# A minibinder on a Paenibacillus endonuclease: reading the interface residue by residue

## The two chains and the site

The target is a group I intron-associated PD-(D/E)XK endonuclease from Paenibacillus, and the chain used here may be only one domain of it. The binder is a 90-residue minibinder.

Target sequence: MIKRYTHQAAEPIVSALLLEQGFVVARASSLESGYHLTANKNNVNARLLIKHLQFDECYKNSLLPYQVYKIKAFPNGKHDSITLQHVDFIIGYNLLDNSFACVPVDVYHNQGIACFHSKEGLRHEYFNSWDELHTFTSSDILPIVK

Starting binder sequence: SFEDLLEEIAELLEELARLFLRRRRRRGDDDDDYDDYDDYDDDDDDYENILLYFYYVFEFLREHPMSASTYEYVYRRLLEDLKEFEKLLQ

Predicted starting complex, target first:
């Protein structure tokens, strides 16, 4: 069972993972910032919102070659584009199996709930991979206007 | 130092455990059988959730070897969070 304080454990865990990926990590200075962490590399700063990555039990015993996970970014599954204006990535983290999804906000912004395959198929490229974050922070030139 | 941080975290976790046991004795063990306390002010759930917070982080660190600087960062953050949780238990 994950409650108010236990799902916040994902922030220190994600911070550790990002530090091992070579990012400089900082916590948001205020709850009103709209994100939880920043990851900085090559003078590019990514704003991260951390959410629970829920394992979909319906696929646990399926014959399919993948499991299914989901992120519910908003209560009751409602889309909130204003909240996502302050975020570059949504990081879904599962505290029970330590799987994650690193999702550019543009991929998510039209979804109340986003599903991810553990391999092949739907959005699998975001599952257990930091590649999108590395691509976002790969520039040697400061992005003054984007 | 890293070892000093670990000792301080262990001492605070022991204090949290004592406060949790004291609070559980005052309430009893069966209060959460009626409904979902997750959405309301429930002091027993707060203590248990604090302990689960540290359980998940420490289990992750035990299973995933990391650099010394990453361990230090995480332990300093946990210490900050422990001090805030201790204030809530006062």
């Amino acid at each position: 069972m994950i409650k108010r304080y236990t799902h916040q454990a994902a922030e220190p865990i994600v911070s550790a993972l990002l530090l091992e990926q070579g990012f400089v990590v900082a916590r948001a200075s205020s709850l009103e910032s709209g994100y939880h962490l920043t990851a900085n590399k090559n003078n590019v700063n990514a704003r991260l919102l951390i959410k629970h990555l829920q394992f979909d039990e319906c696929y646990k015993n399926s014959l399919l070659p993948y499991q299914v996970y989901k992120i519910k970014a908003f209560p009751n599954g409602k889309h909130d584009s204003i909240t996502l204006q302050h975020v570059d990535f949504i990081i879904g983290y599962n505290l029970l199996d330590n799987s994650f999804a690193c999702v550019p906000v543009d991929v998510y912004h039209n979804q109340g709930i986003a599903c991810f395959h553990s391999k092949e198929g739907l959005r699998h490229e975001y599952f257990n991979s930091w590649d999108e974050l590395h691509t976002f922070t790969s520039s040697d030139i400061l992005p003054i206007v984007k | 130092s890293f070892e000093d941080l670990l000792e301080e975290i262990a001492e605070l976790l022991e204090e949290l455990a004592r406060l949790f046991l004291r609070r559980r004795r005052r309430r009893g063990d069966d209060d959460d059988d009626y409904d979902d306390y997750d959405d309301y002010d429930d002091d027993d759930d707060d203590y248990e959730n604090i302990l689960l917070y540290f359980y998940y982080v420490f289990e992750f660190l035990r299973e995933h070897p990391m650099s010394a600087s990453t361990y230090e960062y995480v332990y300093r953050r946990l210490l900050e969070d422990l001090k805030e949780f201790e204030k809530l238990l006062q």

Every structure and every outcome below is a structure prediction model's opinion of the interface; nothing has been measured at the bench.

The site is mostly helical, running from the target's Arg4 to Glu20. Beside it lie strand residues, including Val25, Arg27 and Asn98, and loop residues Lys3, Leu95 and Leu96. It mixes a greasy surface (Ala9, Pro12, Ile13, Ala16, Leu17) with charges at Lys3, Arg4, Glu11, Glu20 and Arg27.

The starting binder covers it with two helices and the loop between them. On helix 2, Asp45 and Asp46 pair with the target's Lys3 and Arg4, while Tyr53, Tyr56, Val57 and Phe60 cover greasy surface. In the loop, Ser67 hydrogen-bonds to the target's Glu20. On helix 3, Val74 sits against Ala16, Arg77 pairs with Glu11, and Glu80 and Asp81 both pair with Arg27.

## Helix 2 and the loop before it

The first variant makes one swap on helix 2, Tyr56 to Arg. Binding with Arg56 is predicted to worsen by a wide margin, so the starting design remains the working design. Tyr56 lies against the target's Leu95 and Leu96, and Arg56 still touches both. The whole pose shifts, however: the binder's Tyr53 leaves Gln8 and Pro12, and Phe60 leaves Leu17. A likely reason is that a charged side chain suits two leucines less well than an aromatic ring.

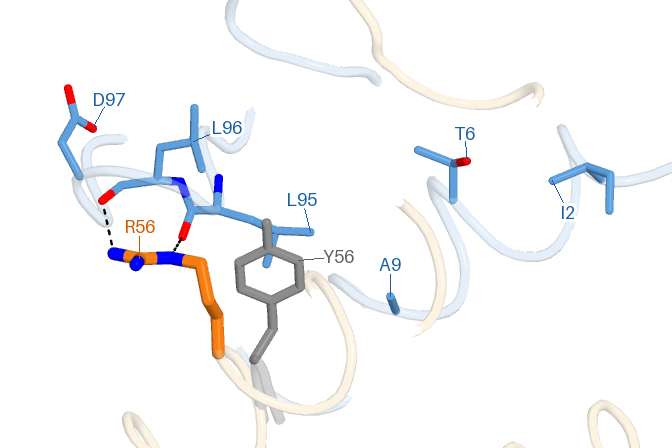
Close-up of Tyr56 to Arg, with the old side chain in gray, the new one in orange and target residues, including Thr6, Leu95 and Leu96, in blue. Here and below, any dashes link polar atoms that lie close in one sampled model; the text follows the consensus of the predictions, so the two can differ.

Next comes Asp35 to Glu, in the loop before helix 2. Asp35 to Glu on the binder: predicted binding is flat against the working design, which is kept. Neither side chain has a steady contact with the target. The swap also preserves the negative charge, so little change would be expected.

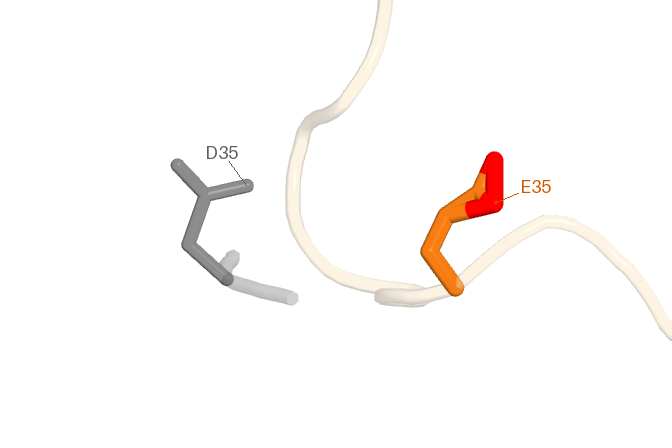
Close-up of Asp35 to Glu, with the old binder laid onto the new pose and no target residue close enough to be drawn.

Back on helix 2, the swap is Asp46 to His. This variant is set against the working design, and its predicted binding is indistinguishable, so Asp46 stays. Asp46 forms a salt bridge with the target's Arg4; His46 gives that up and only grazes Tyr5. The model seems to place little weight on this particular charge pair.

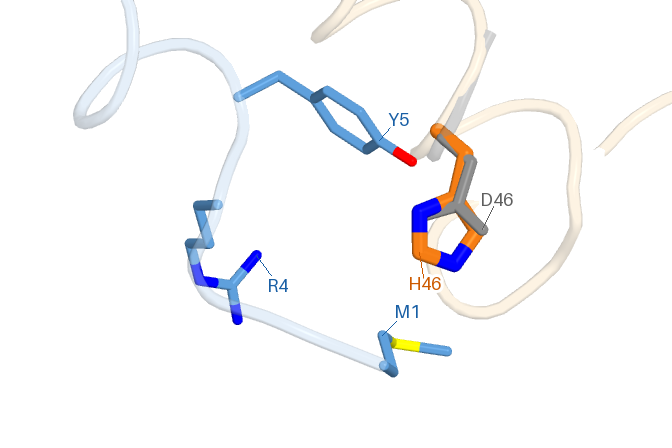
Close-up of Asp46 to His, with the target's Met1, Arg4 and Tyr5 drawn.

## The end of helix 3, the early loop and the Ala16 contact

Near the binder's C-terminus, the swap is Leu88 to His. The variant's grip on the target is predicted to be tighter than before, and His88 is carried into the working design. Leu88 has no steady contact, while His88 just brushes the target's Tyr5. Elsewhere, the binder's Val57 gains Ile13, Leu78 gains Pro12 and Phe85 gains Gln8. One light touch hardly accounts for the gain, and the contacts do not show how the swap brings about the others.

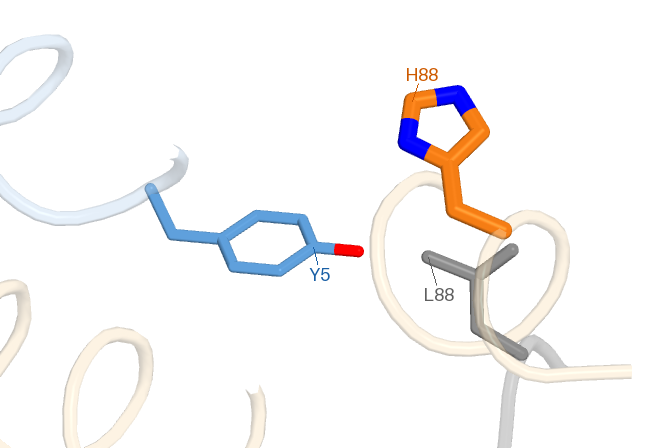
Close-up of Leu88 to His, with the target's Tyr5 drawn.

Asp35 to Glu now returns, this time alongside His88. Binding with Glu35 is predicted to hold level, and the working design keeps Asp35. As before, neither side chain steadily meets the target, which fits a position outside the interface.

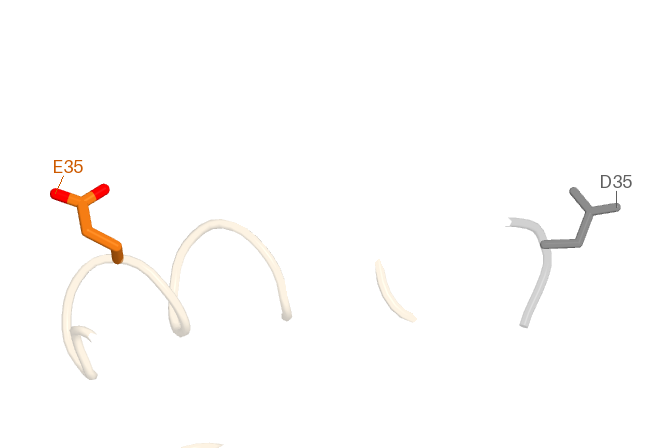
Close-up of Asp35 to Glu in the later working design, with the old binder laid onto the new pose and no target residue close enough to be drawn.

On helix 3, the swap is Val74 to Ala. Val74 to Ala on the binder: predicted binding is far down against the working design, which retains valine. Val74 rests against the target's Ala16, whereas Ala74 makes only marginal contact with Ala16 and Pro12. On helix 2, the binder's Asn49 also loses Tyr5 and its backbone hydrogen bond to Thr6, and Leu52 loses Thr6. The smaller side chain probably covers too little greasy surface.

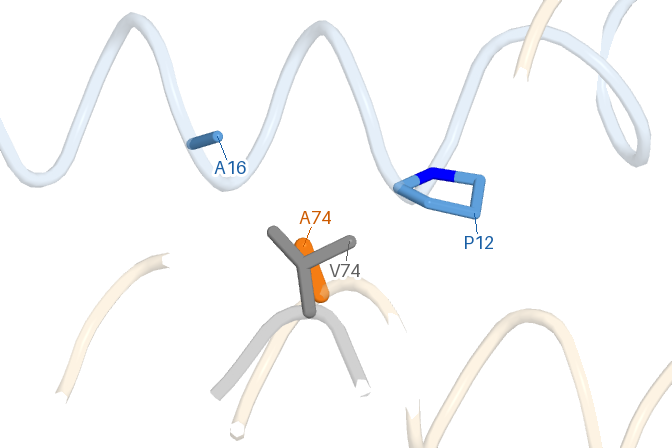
Close-up of Val74 to Ala, with the target's Pro12 and Ala16 drawn.

## The Glu20 loop and the face of helix 2

Two swaps arrive together: Phe2 to Leu on helix 1 and Ser67 to Arg in the loop between helices 2 and 3. The variant is set against the working design, and its predicted binding is superior, so both swaps are carried forward. Residue 2 has no steady target contact in either form. Ser67 hydrogen-bonds to the target's Glu20 through both backbone and side chain. Arg67 keeps the backbone bond, adds a salt bridge with Glu20, and reaches the backbone of Leu19 with its side chain. Opposite charges plausibly help here, but the pair was not separated, so neither swap can claim the gain.

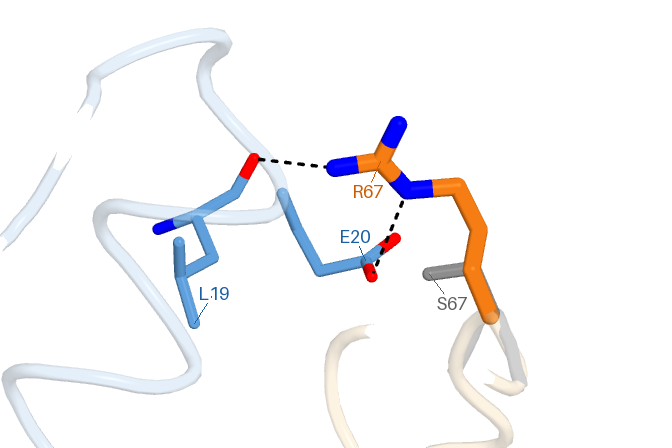
Close-up of Ser67 to Arg, with the target's Leu19 and Glu20 drawn.

On helix 2, the swap is Asn49 to Asp. This variant's grip on the target is predicted to be no tighter or looser than before, and Asn49 stays. Asn49 lies against the target's Tyr5, with a backbone hydrogen bond to Thr6. Asp49 keeps both and adds contact with Lys3, side-chain hydrogen bonds to the backbones of Arg4, Tyr5 and Thr6, and another hydrogen bond to Thr6. The contacts alone do not explain why so many additions bring no predicted gain.

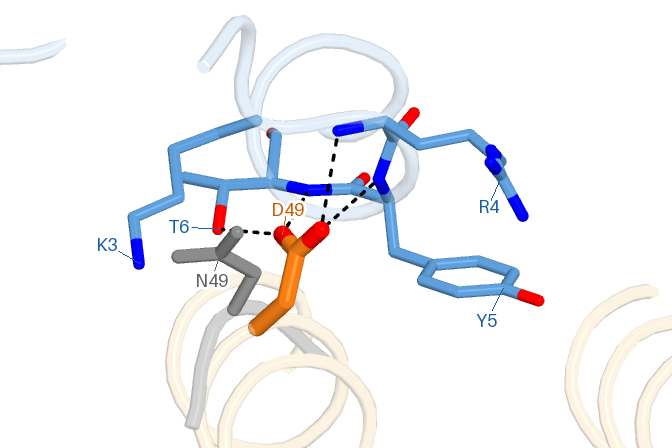
Close-up of Asn49 to Asp, with the target's Lys3, Arg4, Tyr5 and Thr6 drawn.

Tyr56 to Arg is tried again, now with Leu2, Arg67 and His88 in place. Binding with Arg56 is predicted to worsen, and the working design keeps tyrosine. Tyr56 covers the target's Thr6, Leu95 and Leu96. Arg56 contacts Ile13 and Leu95, and hydrogen-bonds to Asn98 and the backbone of Leu95. Meanwhile, the binder's Asn49 and Leu52 lose Thr6, and Ile50 loses Tyr5. The new polar bonds apparently do not make up for the lost aromatic cover.

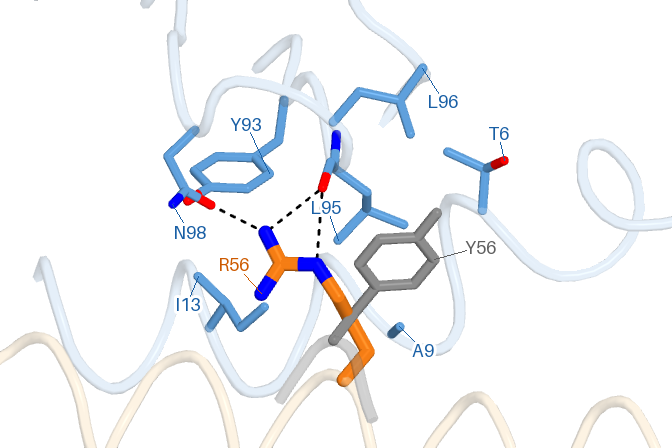
Close-up of Tyr56 to Arg in the later working design, with target residues including Ile13, Leu95 and Asn98 drawn.

## The Arg27 charge pair and the Leu95–Leu96 patch

On helix 3, the swap is Asp81 to Gly. Asp81 to Gly on the binder: predicted binding is far down against the working design, which keeps Asp81. Asp81 forms a salt bridge with the target's Arg27. Glycine has no side chain to replace it, and the model cannot settle on a placement for this position. Losing a negative charge opposite an arginine is a likely part of the cost.

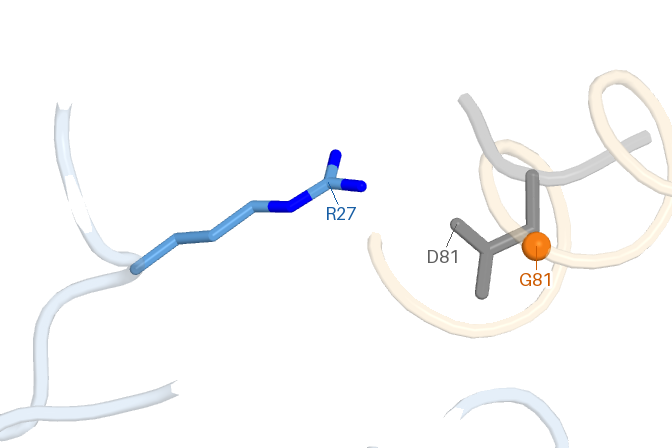
Close-up of Asp81 to Gly, with the target's Arg27 drawn.

The next variant combines Tyr56 to Arg with Asp81 to Gly. It is set against the working design, and its predicted binding is far inferior, so neither swap is kept. The model places neither new residue with confidence, leaving no clear replacement for tyrosine's cover of Leu95 and Leu96 or for the Arg27 salt bridge. Each swap alone was also predicted to weaken binding, though this pairing cannot divide the loss between them.

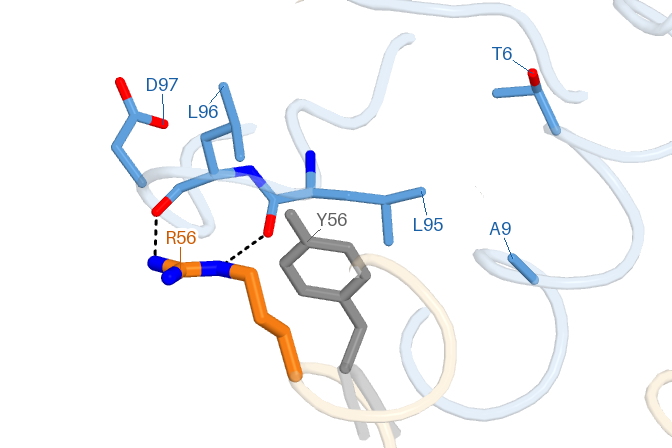
Close-up of Tyr56 to Arg in the paired variant, with target residues including Thr6, Leu95 and Leu96 drawn.

Now Tyr56 to Arg is paired with its neighbor, Val57 to Ala. The double variant's grip on the target is predicted to be much looser than before, and the working design is unchanged. Arg56 keeps Leu96, with a hydrogen bond to its backbone, but loses Thr6 and Leu95. Ala57 keeps the target's Ile13 but loses Ala9. The pose shifts, and the binder's Asp46 and Asn49 come away from Tyr5. Less greasy cover at both positions may contribute, in shares this variant cannot reveal.

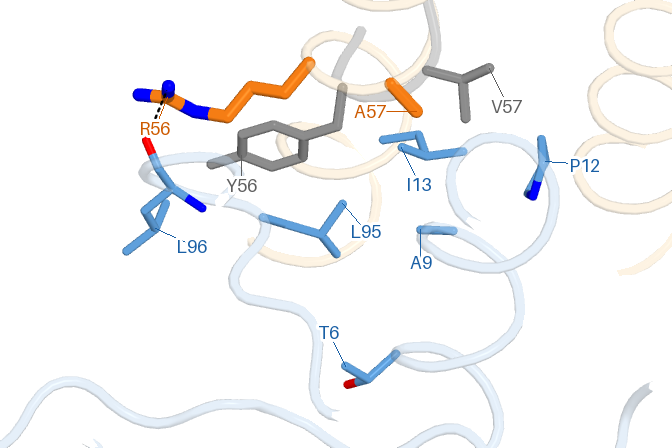
Close-up of Tyr56 to Arg with Val57 to Ala, with target residues including Ala9, Ile13, Leu95 and Leu96 drawn.

## Tyr5, Arg27 and the greasy center

Another pair follows: Leu6 to Arg on helix 1 and Asp46 to Tyr on helix 2. Binding with the two swaps is predicted to worsen, and both are dropped. Residue 6 has no steady target contact before or after. Asp46 touches the target's Tyr5 in the working design, but Tyr46 finds no steady partner. The binder's Ile50 also loses Tyr5, and Leu78 loses Pro12. The contacts do not settle which swap is responsible.

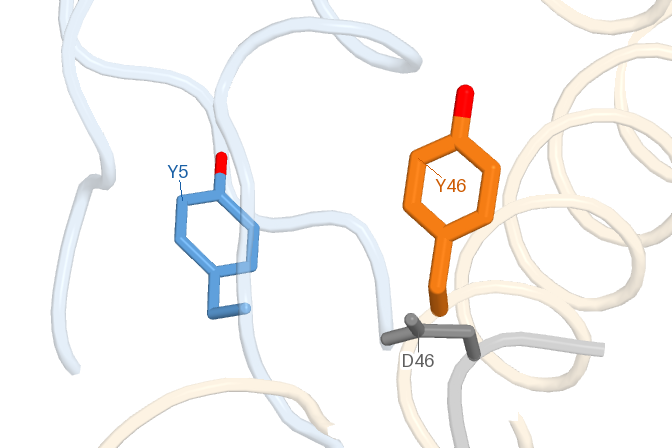
Close-up of Asp46 to Tyr, with the target's Tyr5 drawn.

Asp35 to Glu is then joined to Asp81 to Gly. The pair on the binder: predicted binding is far down against the working design, which keeps both aspartates. Neither new residue is placed confidently, and the salt bridge to the target's Arg27 is gone. Because Glu35 alone was predicted neutral in earlier working designs and Gly81 alone strongly unfavorable in this one, the loss probably comes mainly from position 81.

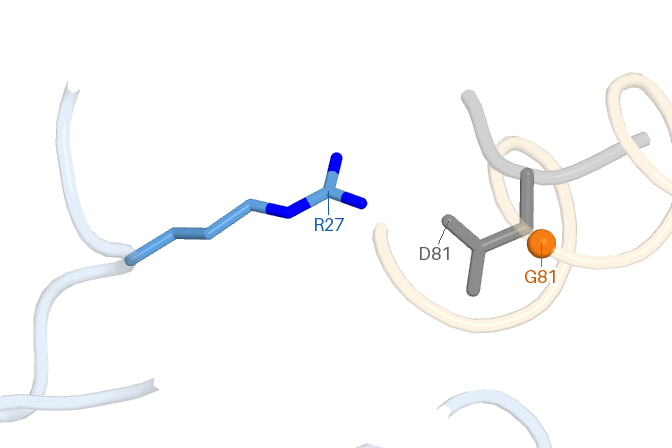
Close-up of Asp81 to Gly in the variant that also carries Glu35, with the target's Arg27 drawn.

Val57 to Ala is next, this time alone. The variant is set against the working design, and its predicted binding is far inferior, so Val57 stays. Val57 covers the target's Ala9 and Ile13; for Ala57 the model finds no dependable position. The smaller side chain probably leaves too much of this greasy surface uncovered.

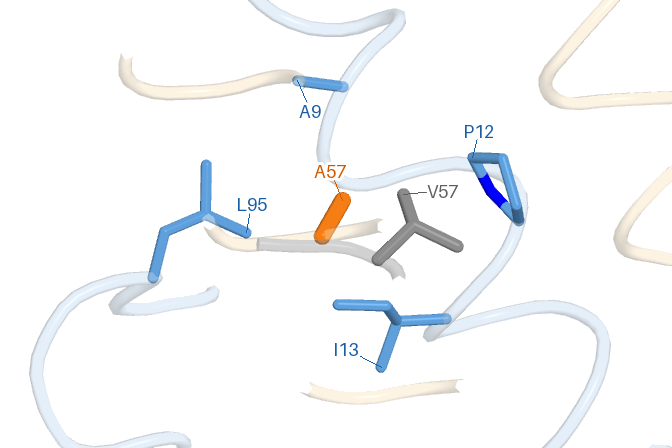
Close-up of Val57 to Ala, with the target's Ala9, Pro12, Ile13 and Leu95 drawn.

Finally, two helix 2 swaps enlarge side chains: Val57 to Ile and Phe60 to Trp. This variant's grip on the target is predicted to be looser than before, and neither swap is kept. Ile57 holds Ala9 but trades Ile13 for Pro12. Trp60 keeps Ile13 and Leu17, and adds Ala16 and hydrogen bonds to Tyr93 and Asn98. Yet the binder's Asp46 and Ile50 lose Tyr5, and Asn49 loses its backbone bond to Thr6. The added bulk may disturb the neighboring fit, but the two swaps cannot be told apart.

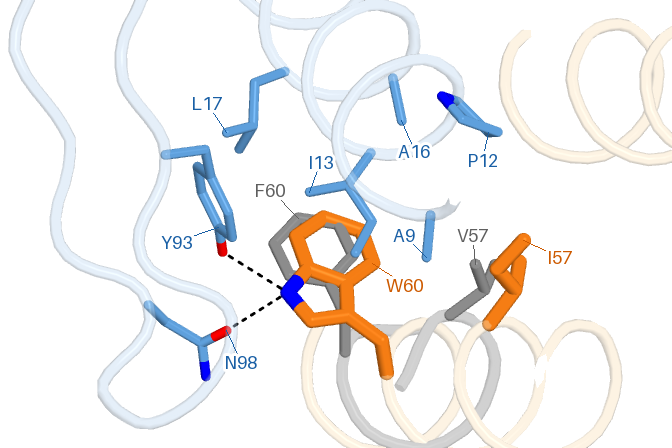
Close-up of Val57 to Ile with Phe60 to Trp, with target residues including Ala9, Ile13, Leu17 and Asn98 drawn.

## The design that emerges

The overall best design is the one carrying Leu2, Arg67 and His88, and it is predicted to bind far better than the starting binder.

Final binder sequence: SLEDLLEEIAELLEELARLFLRRRRRRGDDDDDYDDYDDYDDDDDDYENILLYFYYVFEFLREHPMRASTYEYVYRRLLEDLKEFEKHLQ

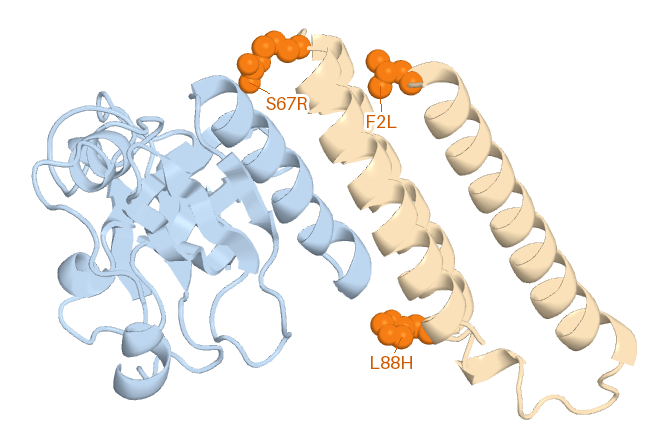
The whole final complex, with the target in pale blue, the binder in pale orange and the side chains that differ from the start as orange spheres.

## What this target wants from a binder

The predictions favor a greasy, well-fitted center. On the binder's helix 2, position 56 wants an aromatic side chain over the target's Leu95 and Leu96; arginine was unfavorable every time, alone or in company. Position 57 wants valine against Ala9 and Ile13. Alanine is too small there, while isoleucine was tested only beside Trp60, so its own effect remains open. On helix 3, position 74 wants valine rather than alanine against Ala16.

Charge matters most clearly at position 81, where an acid faces the target's Arg27. Only glycine was tried there, so the missing charge cannot be fully separated from glycine's flexibility. Arginine at position 67 suits Glu20, although its benefit arrived together with Leu2. Histidine at position 88 is favored, for reasons the contacts leave unclear.

Other positions are more forgiving. Asp49 and His46 were predicted neutral, and so was Glu35, out of reach of the target. Tyr46 appeared only in a losing pair. The predictions favor keeping the greasy center and the Arg27 pairing intact, and avoiding both trimmed side chains and extra polar contacts bought at the expense of that fit.